Student: What surface of the target does this nanobody cover?

Tutor: The target is a papain-family peptidase C1A domain protein from hard ticks (Ixodidae). The nanobody covers a helical patch bearing lysine, glutamine and phenylalanine, along with nearby loops that expose tryptophan. All structures here are computed, as is every verdict on whether an edit helps or harms binding; nothing is measured.

Student: Here are the sequences, numbered straight along each chain rather than by an antibody scheme.

Target: MKFQDGQCKFKKEDIGATVTGYVRVRQYSEADLKKAVATVGPVSVAIDASRKSFQFYKEGVYDEKECSSTRLDHGVLAVGYGVRNETKYWLVKNSWGEGWGDKGYIYMSRDKNNQCGIATDATYPLV

Starting nanobody: DVQLVESGGGLVQPGGSLRLSCAASESIFRIDPLAWYRQGPGEQRELVAVILSRDIPNYADSVKGRFTISRDNAKNMVYLLMSNLRPEDTAVYYCNRLGDSPWGQGTQVTVSS

A model of the two together, with the target as the first chain:
């Protein structure tokens, strides 16, 4: 199992980063994911990245009606959120390099029925 | 850096088939995703096929049903099987890690009667 392509940020003390546990954001709640991103910064999320539209994404707010909110296959980082042209989005950092997408990022629809499962399996580490 | 070297291009008649090969300088087992791009004369490079480590491929609409991307992790190879070729498929074809690796020289495919 691969947790996600991004990595959790840890504070090094003397030898390296350690993780003693994690917090799971309330499942299916984009509202709670928004609070988590606003409070702690990047949150690890799983999404359905199987659709061609995701893999061929270049720009704009991604709005894919056919992705699954429950069959998730790819871990990424939700690093921000906002509104663009009256469309709510998540700013998501992908792990496929800067040549993919919008310089390695994708803007994904927010508050549209947990699209692609972005709030289904969201976690961040305890500090 | 992973180096990816393309080969297998050539001149083929419309309706013909051709298999392109991409040799990797190191193991591709943990390299995900892998892709084929093409660039026609005076055009921008475009993505035509993508394969993930789970071997679930996706294709540009213009080639779906005619092209098949595959990978052989044991041989460190990625392939693009092109069938029912059309003049519009004429391009230099490149293998890449979705834009994340250096571009190779590519391999020329010319579809002409």
């Amino acid at each position: 199992m691969k947790f996600q392509d991004g990595q959790c940020k840890f504070k090094k003390e003397d030898i390296g980063a350690t993780v003693t546990g994690y917090v799971r954001v309330r499942q299916y709640s984009e509202a709670d994911l928004k609070k988590a991103v606003a409070t702690v910064g990047p949150v690890s999320v799983a999404i359905d990245a199987s659709r061609k539209s995701f893999q061929f994404y270049k720009e704009g707010v991604y709005d894919e009606k056919e992705c699954s909110s429950t069959r998730l296959d790819h871990g990424v980082l939700a690093v921000g959120y906002g509104v663009r042209n009256e469309t709510k989005y998540w700013l998501v950092k992908n792990s496929w390099g800067e040549g993919w997408g919008d310089k390695g990022y994708i803007y994904m629809s927010r508050d549209k029925n947990n699209q692609c499962g972005i709030a289904t399996d969201a976690t961040y580490p305890l500090v | 850096d992973v180096q990816l070297v393309e080969s297998g291009g050539g001149l083929v008649q419309p309706g013909g088939s051709l298999r392109l090969s991409c040799a990797a300088s190191e193991s591709i087992f943990r390299i995900d995703p892998l892709a084929w791009y093409r660039q026609g004369p005076g055009e921008q490079r475009e993505l035509v096929a993508v394969i993930l480590s789970r071997d679930i491929p996706n294709y540009a609409d213009s080639v779906k049903g005619r092209f098949t991307i595959s990978r052989d992790n044991a041989k460190n190879m990625v392939y693009l099987l092109m069938s029912n070729l059309r003049p519009e498929d004429t391009a230099v074809y490149y293998c890449n890690r979705l834009g994340d690796s250096p571009w190779g020289q590519g391999t020329q495919v010319t579809v002409s009667s």

With the best design so far always serving as parent, does L34I make it a weaker predicted binder?

Tutor: Yes, a weaker one. The binder's Leu34, in CDR1, has no stable contact with the target, yet with isoleucine the complex cannot be modelled reliably. The contacts don't explain this.

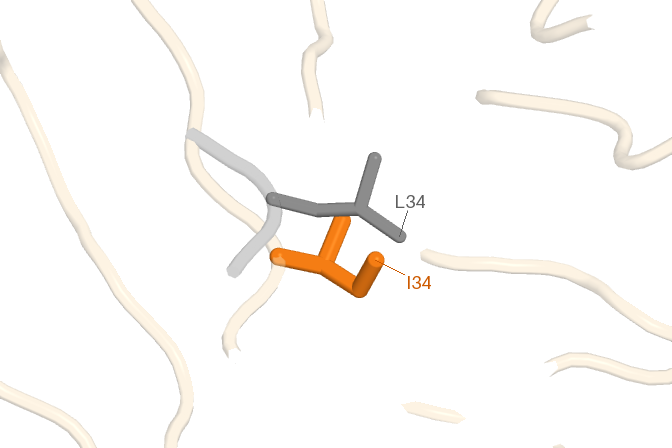
L34I, with the old side chain gray and the new one orange; target residues, blue in these close-ups, are too distant to appear. Dashes in these pictures mark polar contacts in a single prediction; some don't hold up in repeat predictions, and the text doesn't count them.

Student: Is I31L expected to hold the target more firmly than the parent does?

Tutor: No, less firmly. The binder's Ile31, also in CDR1, makes no lasting contact either, and leucine leaves the pose uncertain. No lost interaction accounts for it.

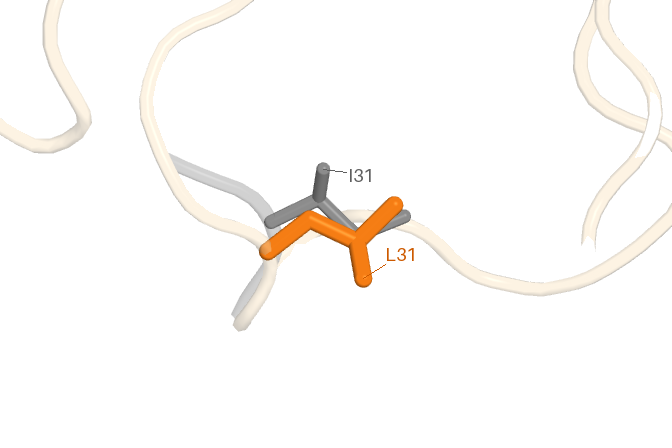
I31L laid onto the parent's pose, with no target residue close enough to draw.

Student: Are I31F, P33T, N58H and D100N together an upgrade for predicted binding?

Tutor: No, a downgrade. In the parent, CDR1's Pro33 rests on the target's Trp96, and CDR3's Asp100 on its Gly97. Asn58, in CDR2, lies against the target's Lys52 and Gln55, hydrogen bonding to Gln55 and the backbone of Ser50. The variant has no dependable pose, and no single edit can be blamed.

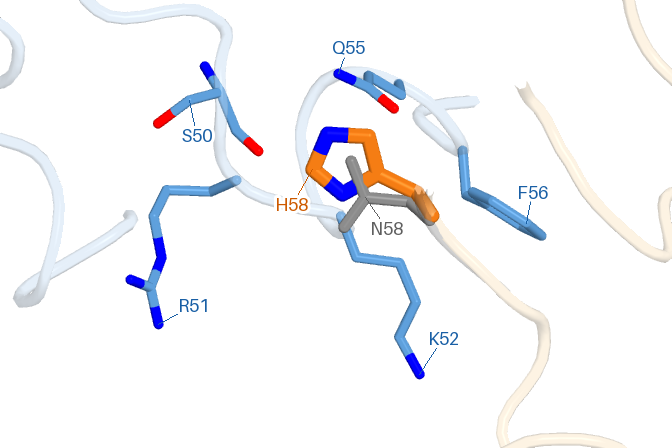
N58H laid onto the parent's pose, beside target Ser50, Lys52, Gln55 and Phe56.

Student: Does N58S alone represent an improvement in predicted binding?

Tutor: No, a regression, and its placement is unclear. Serine is shorter than asparagine, so in this parent it may be unable to bridge the target's Ser50 and Gln55.

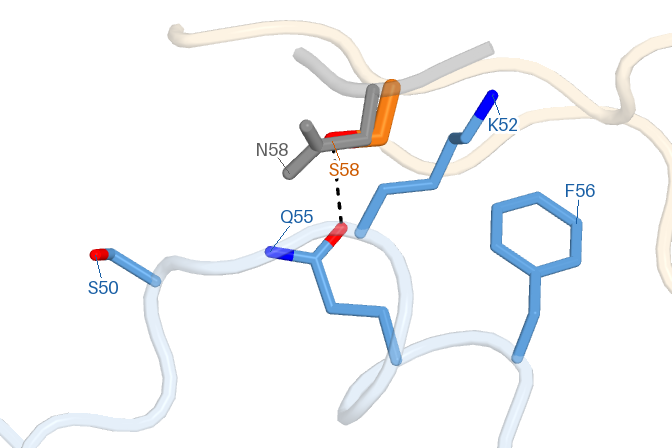
N58S near target Ser50, Lys52, Gln55 and Phe56.

Student: Would N58D be predicted to weaken binding?

Tutor: Yes, it would. Aspartate keeps asparagine's shape and might seem suited to the target's Lys52, but no trustworthy pose emerges. It lacks the amide's hydrogen-bond donor, which this parent may need for contacts such as the one to the target's Ser50 backbone.

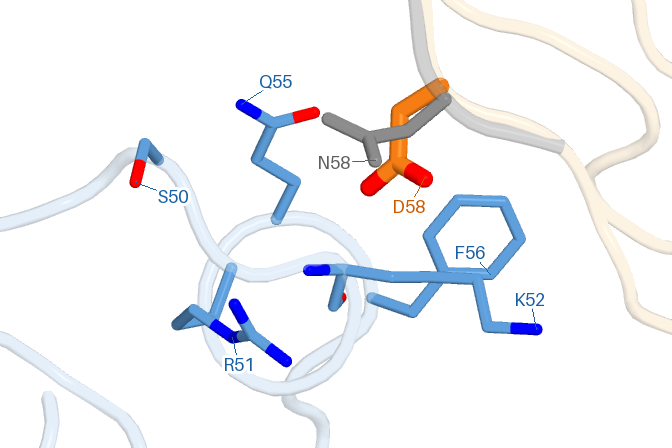
N58D laid onto the parent's pose, beside target Ser50, Lys52, Gln55 and Phe56.

Student: Does R54V give a firmer modelled grip?

Tutor: No, a looser one. The binder's Arg54, in CDR2, lies against the target's Asp73, forming a salt bridge with it and a hydrogen bond to its backbone. Valine's side chain can form neither, which may be why the pose becomes doubtful.

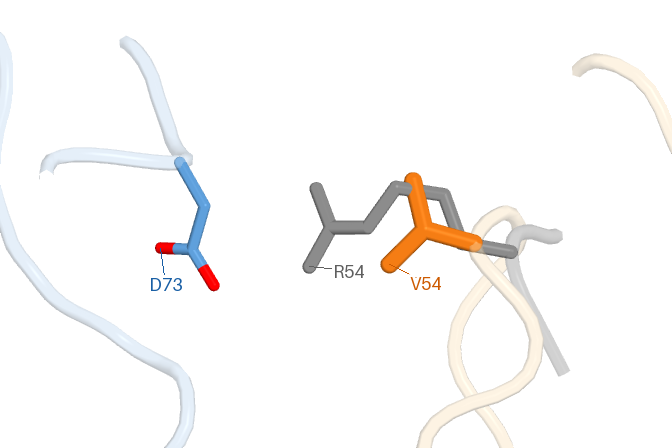
R54V beside target Asp73.

Student: Is L98R a predicted upgrade?

Tutor: No, it's a downgrade. The binder's Leu98, in CDR3, sits against the target's Trp96. Arginine can stack on aromatic rings, but here it yields no clear arrangement, suggesting that a compact nonpolar group fits better.

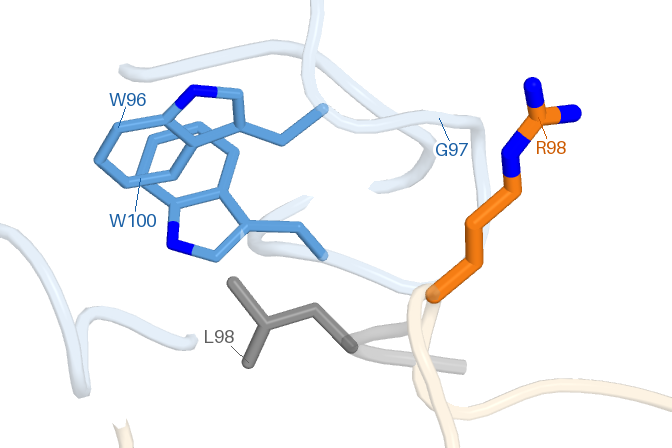
L98R laid onto the parent's pose, near target Trp96, Gly97 and Trp100.

Student: Do S53A, R54G, N58H and D100N together improve computed binding?

Tutor: No, they set it back. The binder's Ser53, in CDR2, has no regular contact, but the other edits remove the salt bridge to the target's Asp73 and alter the residues facing its Gln55 and Gly97. The pose is unresolved, and their effects can't be separated.

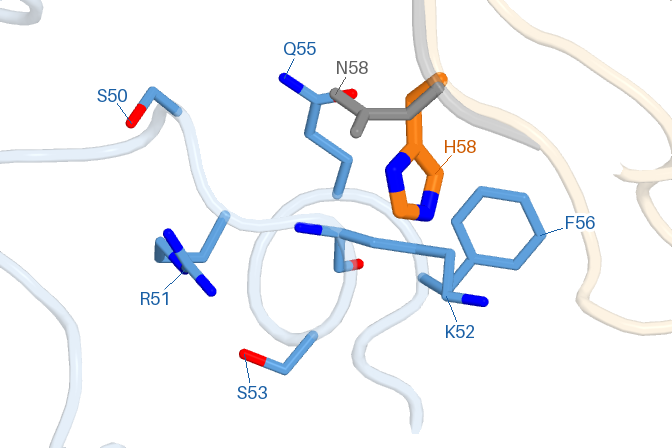
N58H from this variant laid onto the parent's pose, near target Ser50, Lys52, Gln55 and Phe56.

Student: I wonder whether P33L, N58S, Y59R and R97L make a weaker predicted binder.

Tutor: They do, with no reliable placement. Besides changing the binder's Pro33 and Asn58, they replace CDR2's Tyr59, whose backbone hydrogen bonds to the target's Lys52, and CDR3's Arg97, which only grazes the target's Trp96. N58S is unfavorable alone in this parent, but the others may contribute.

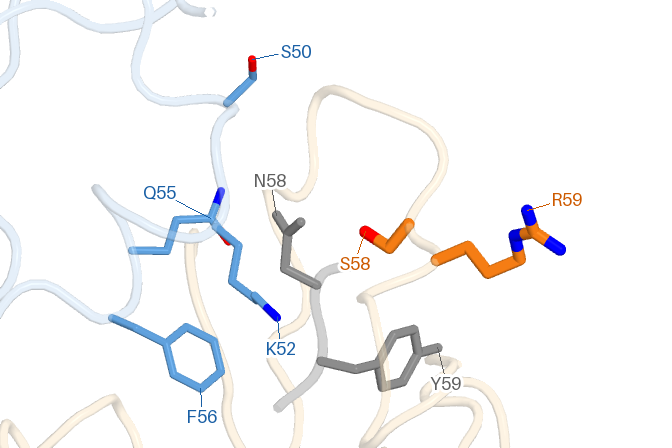
N58S and Y59R laid onto the parent's pose, near target Ser50, Lys52, Gln55 and Phe56.

Student: Is the target expected to be bound more firmly with P33M?

Tutor: No, less firmly. Proline offers the target's Trp96 a small, rigid ring while restraining the binder's backbone. Methionine is also nonpolar, but long and flexible, which could explain the uncertain pose.

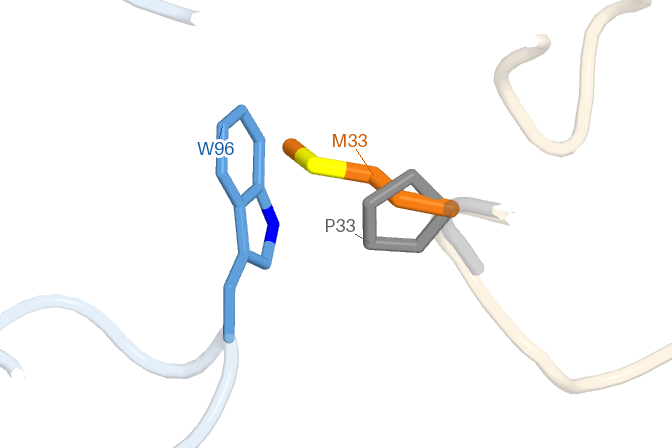
P33M laid onto the parent's pose, beside target Trp96.

Student: Is R54Y a step up in predicted binding?

Tutor: No, a step down, without a convincing pose. Tyrosine can hydrogen bond but has no positive charge. As with valine, losing the salt bridge to the target's Asp73 plausibly costs this parent.

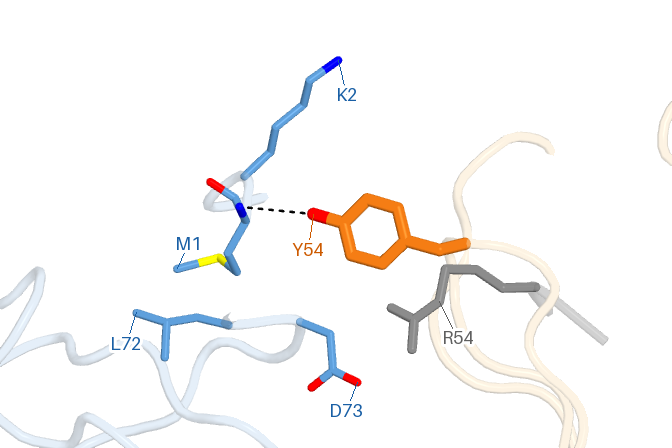
R54Y near target Met1, Lys2, Leu72 and Asp73.

Student: Does L98Q represent a modelled improvement?

Tutor: No, a regression, again with ambiguous placement. Glutamine is close to leucine in size but polar. Taken with arginine, it suggests that the target's Trp96 prefers a hydrophobic partner here.

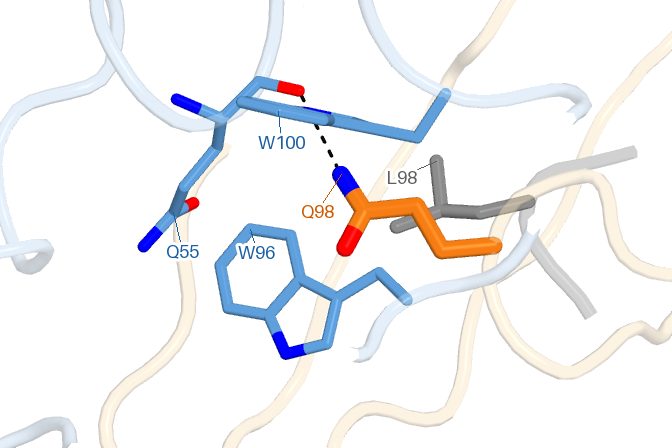
L98Q near target Gln55, Trp96 and Trp100.

Student: Does D100G make for a weaker predicted binder?

Tutor: Not weaker; far stronger, in fact, and it becomes the parent. The binder's Asp100 lies against the target's Gly97, whereas glycine keeps no steady contact. Elsewhere, the binder's framework residue Ala60 now meets the target's Phe56. Removing a negative charge near the target's Glu98, or freeing the CDR3 backbone, may let the nanobody settle better.

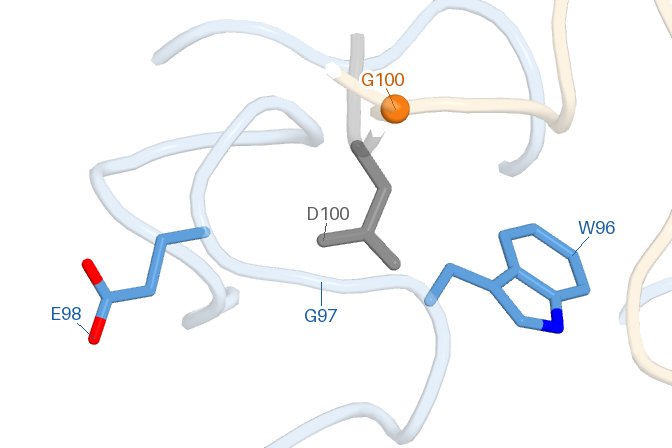
D100G near target Trp96, Gly97 and Glu98.

Student: Is R54S expected to bind more firmly than this new parent?

Tutor: Yes, more firmly, and it is carried forward. In this parent the binder's Arg54 no longer holds the target's Asp73 steadily, so there is no stable salt bridge to lose. Serine makes no lasting contact either, but the binder's Leu52, in CDR2, gains one with the target's Gln55. Trimming a long, unengaged side chain may help the loop sit closer.

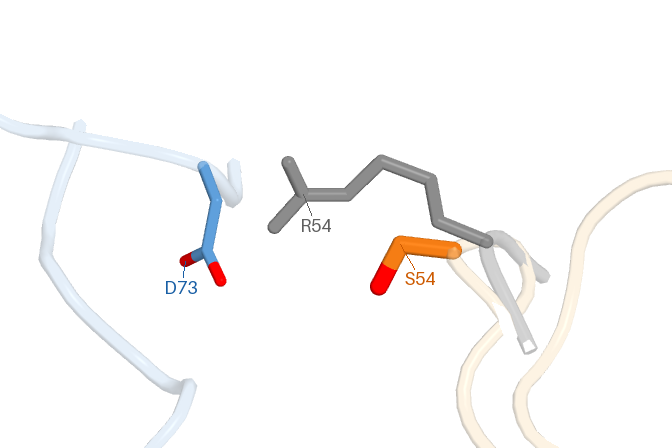
R54S beside target Asp73.

Student: Are I31L, S53T, P57T and N58S together a predicted upgrade?

Tutor: Yes, an upgrade, and all four pass into the parent. Binder positions 31, 53 and 57, the last also in CDR2, have no stable contact before or after. Ser58 keeps asparagine's contact with the target's Lys52 and hydrogen bond to Gln55, though it no longer nestles against Gln55. The binder's Leu52 also picks up the target's Trp96.

No one edit earns the credit. I31L and N58S are each unfavorable in the starting design, so context seems to matter: Asn58 in this variant's parent already lacks the hydrogen bond to the target's Ser50, perhaps leaving less to lose.

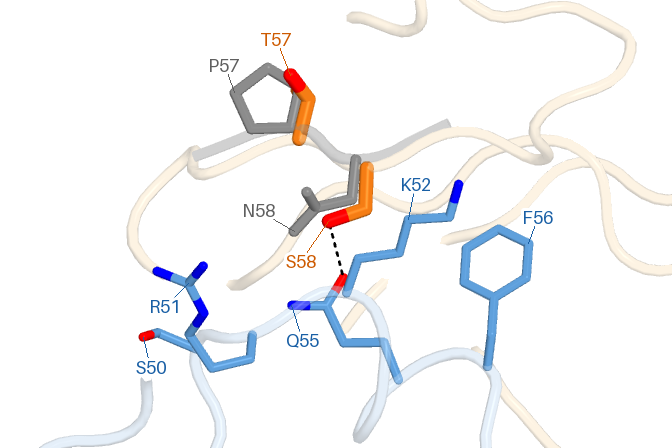
N58S and P57T near target Ser50, Lys52, Gln55 and Phe56.

Student: Does P33M improve predicted binding in this background?

Tutor: No, it's a large regression. The binder's Pro33 still rests on the target's Trp96, and methionine again leaves the pose unsettled. The same direction in two backgrounds suggests that proline's shape or rigidity matters.

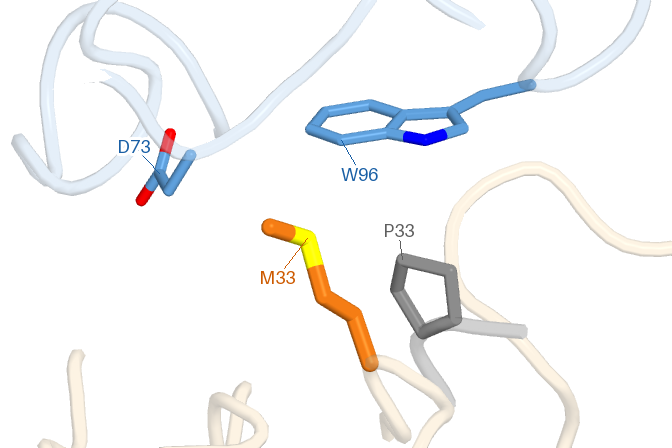
P33M near target Asp73 and Trp96.

Student: Would G100I make a weaker binder in the predictions?

Tutor: Yes, far weaker. The binder's Gly100 only brushes the target's Trp96, and with isoleucine no credible pose is found. Since glycine outperforms both aspartate and isoleucine, smallness or backbone freedom probably matters here, beyond any effect of charge.

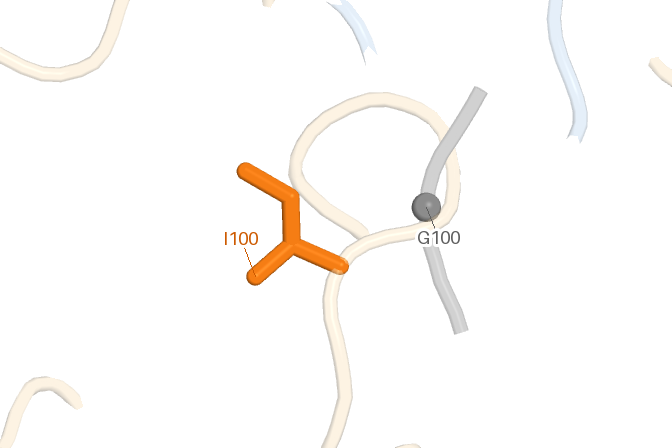
G100I, with no target residue close enough to draw.

Student: Which design is best overall?

Tutor: The one carrying I31L, S53T, R54S, P57T, N58S and D100G. Its predicted binding is far better than the start's, and its interface is modelled with confidence.

Final nanobody: DVQLVESGGGLVQPGGSLRLSCAASESIFRLDPLAWYRQGPGEQRELVAVILTSDITSYADSVKGRFTISRDNAKNMVYLLMSNLRPEDTAVYYCNRLGGSPWGQGTQVTVSS

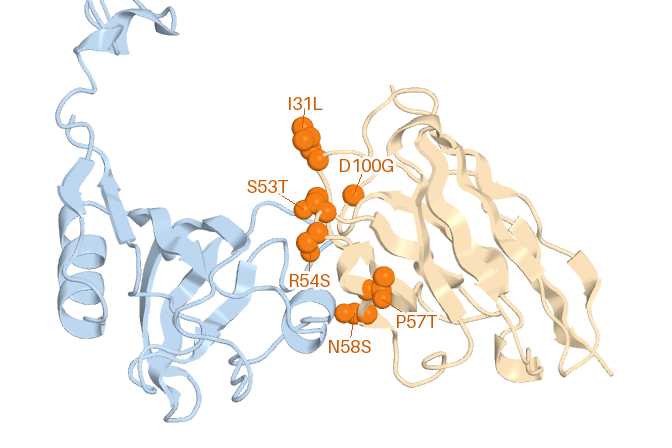
The whole final complex, with the target pale blue, the binder pale orange and the side chains that differ from the start as orange spheres.

Student: So what does this target want from a binder?

Tutor: The predictions favor nonpolar cover for its aromatic residues. The binder's Pro33, Leu52 and Leu98 gather on the target's Trp96, with Leu98 also reaching Trp100. The binder's Leu47, Val50 and Ala60 cover the target's Phe56, while Val50 and Leu52 touch its Gln55.

Polar contacts complete the interface. A small, neutral hydrogen-bonding residue at binder position 58 engages the target's Gln55. The binder's Tyr59 backbone and negatively charged framework Asp61 hold the target's Lys52, and the binder's Gly99 hydrogen bonds backbone to backbone with the target's own Gly99. Several of these positions are never varied, so their roles rest on the modelled structure alone.

On the binder, the predictions favor glycine at 100 and, once that is present, serine over arginine at 54. They disfavor methionine at 33, isoleucine at 34, polar or charged replacements for Leu98, aspartate at 58, and aspartate or isoleucine at 100. Preferences at 31, 54 and 58 appear to depend on the rest of the design, so an edit that loses in one parent can be worth revisiting in another.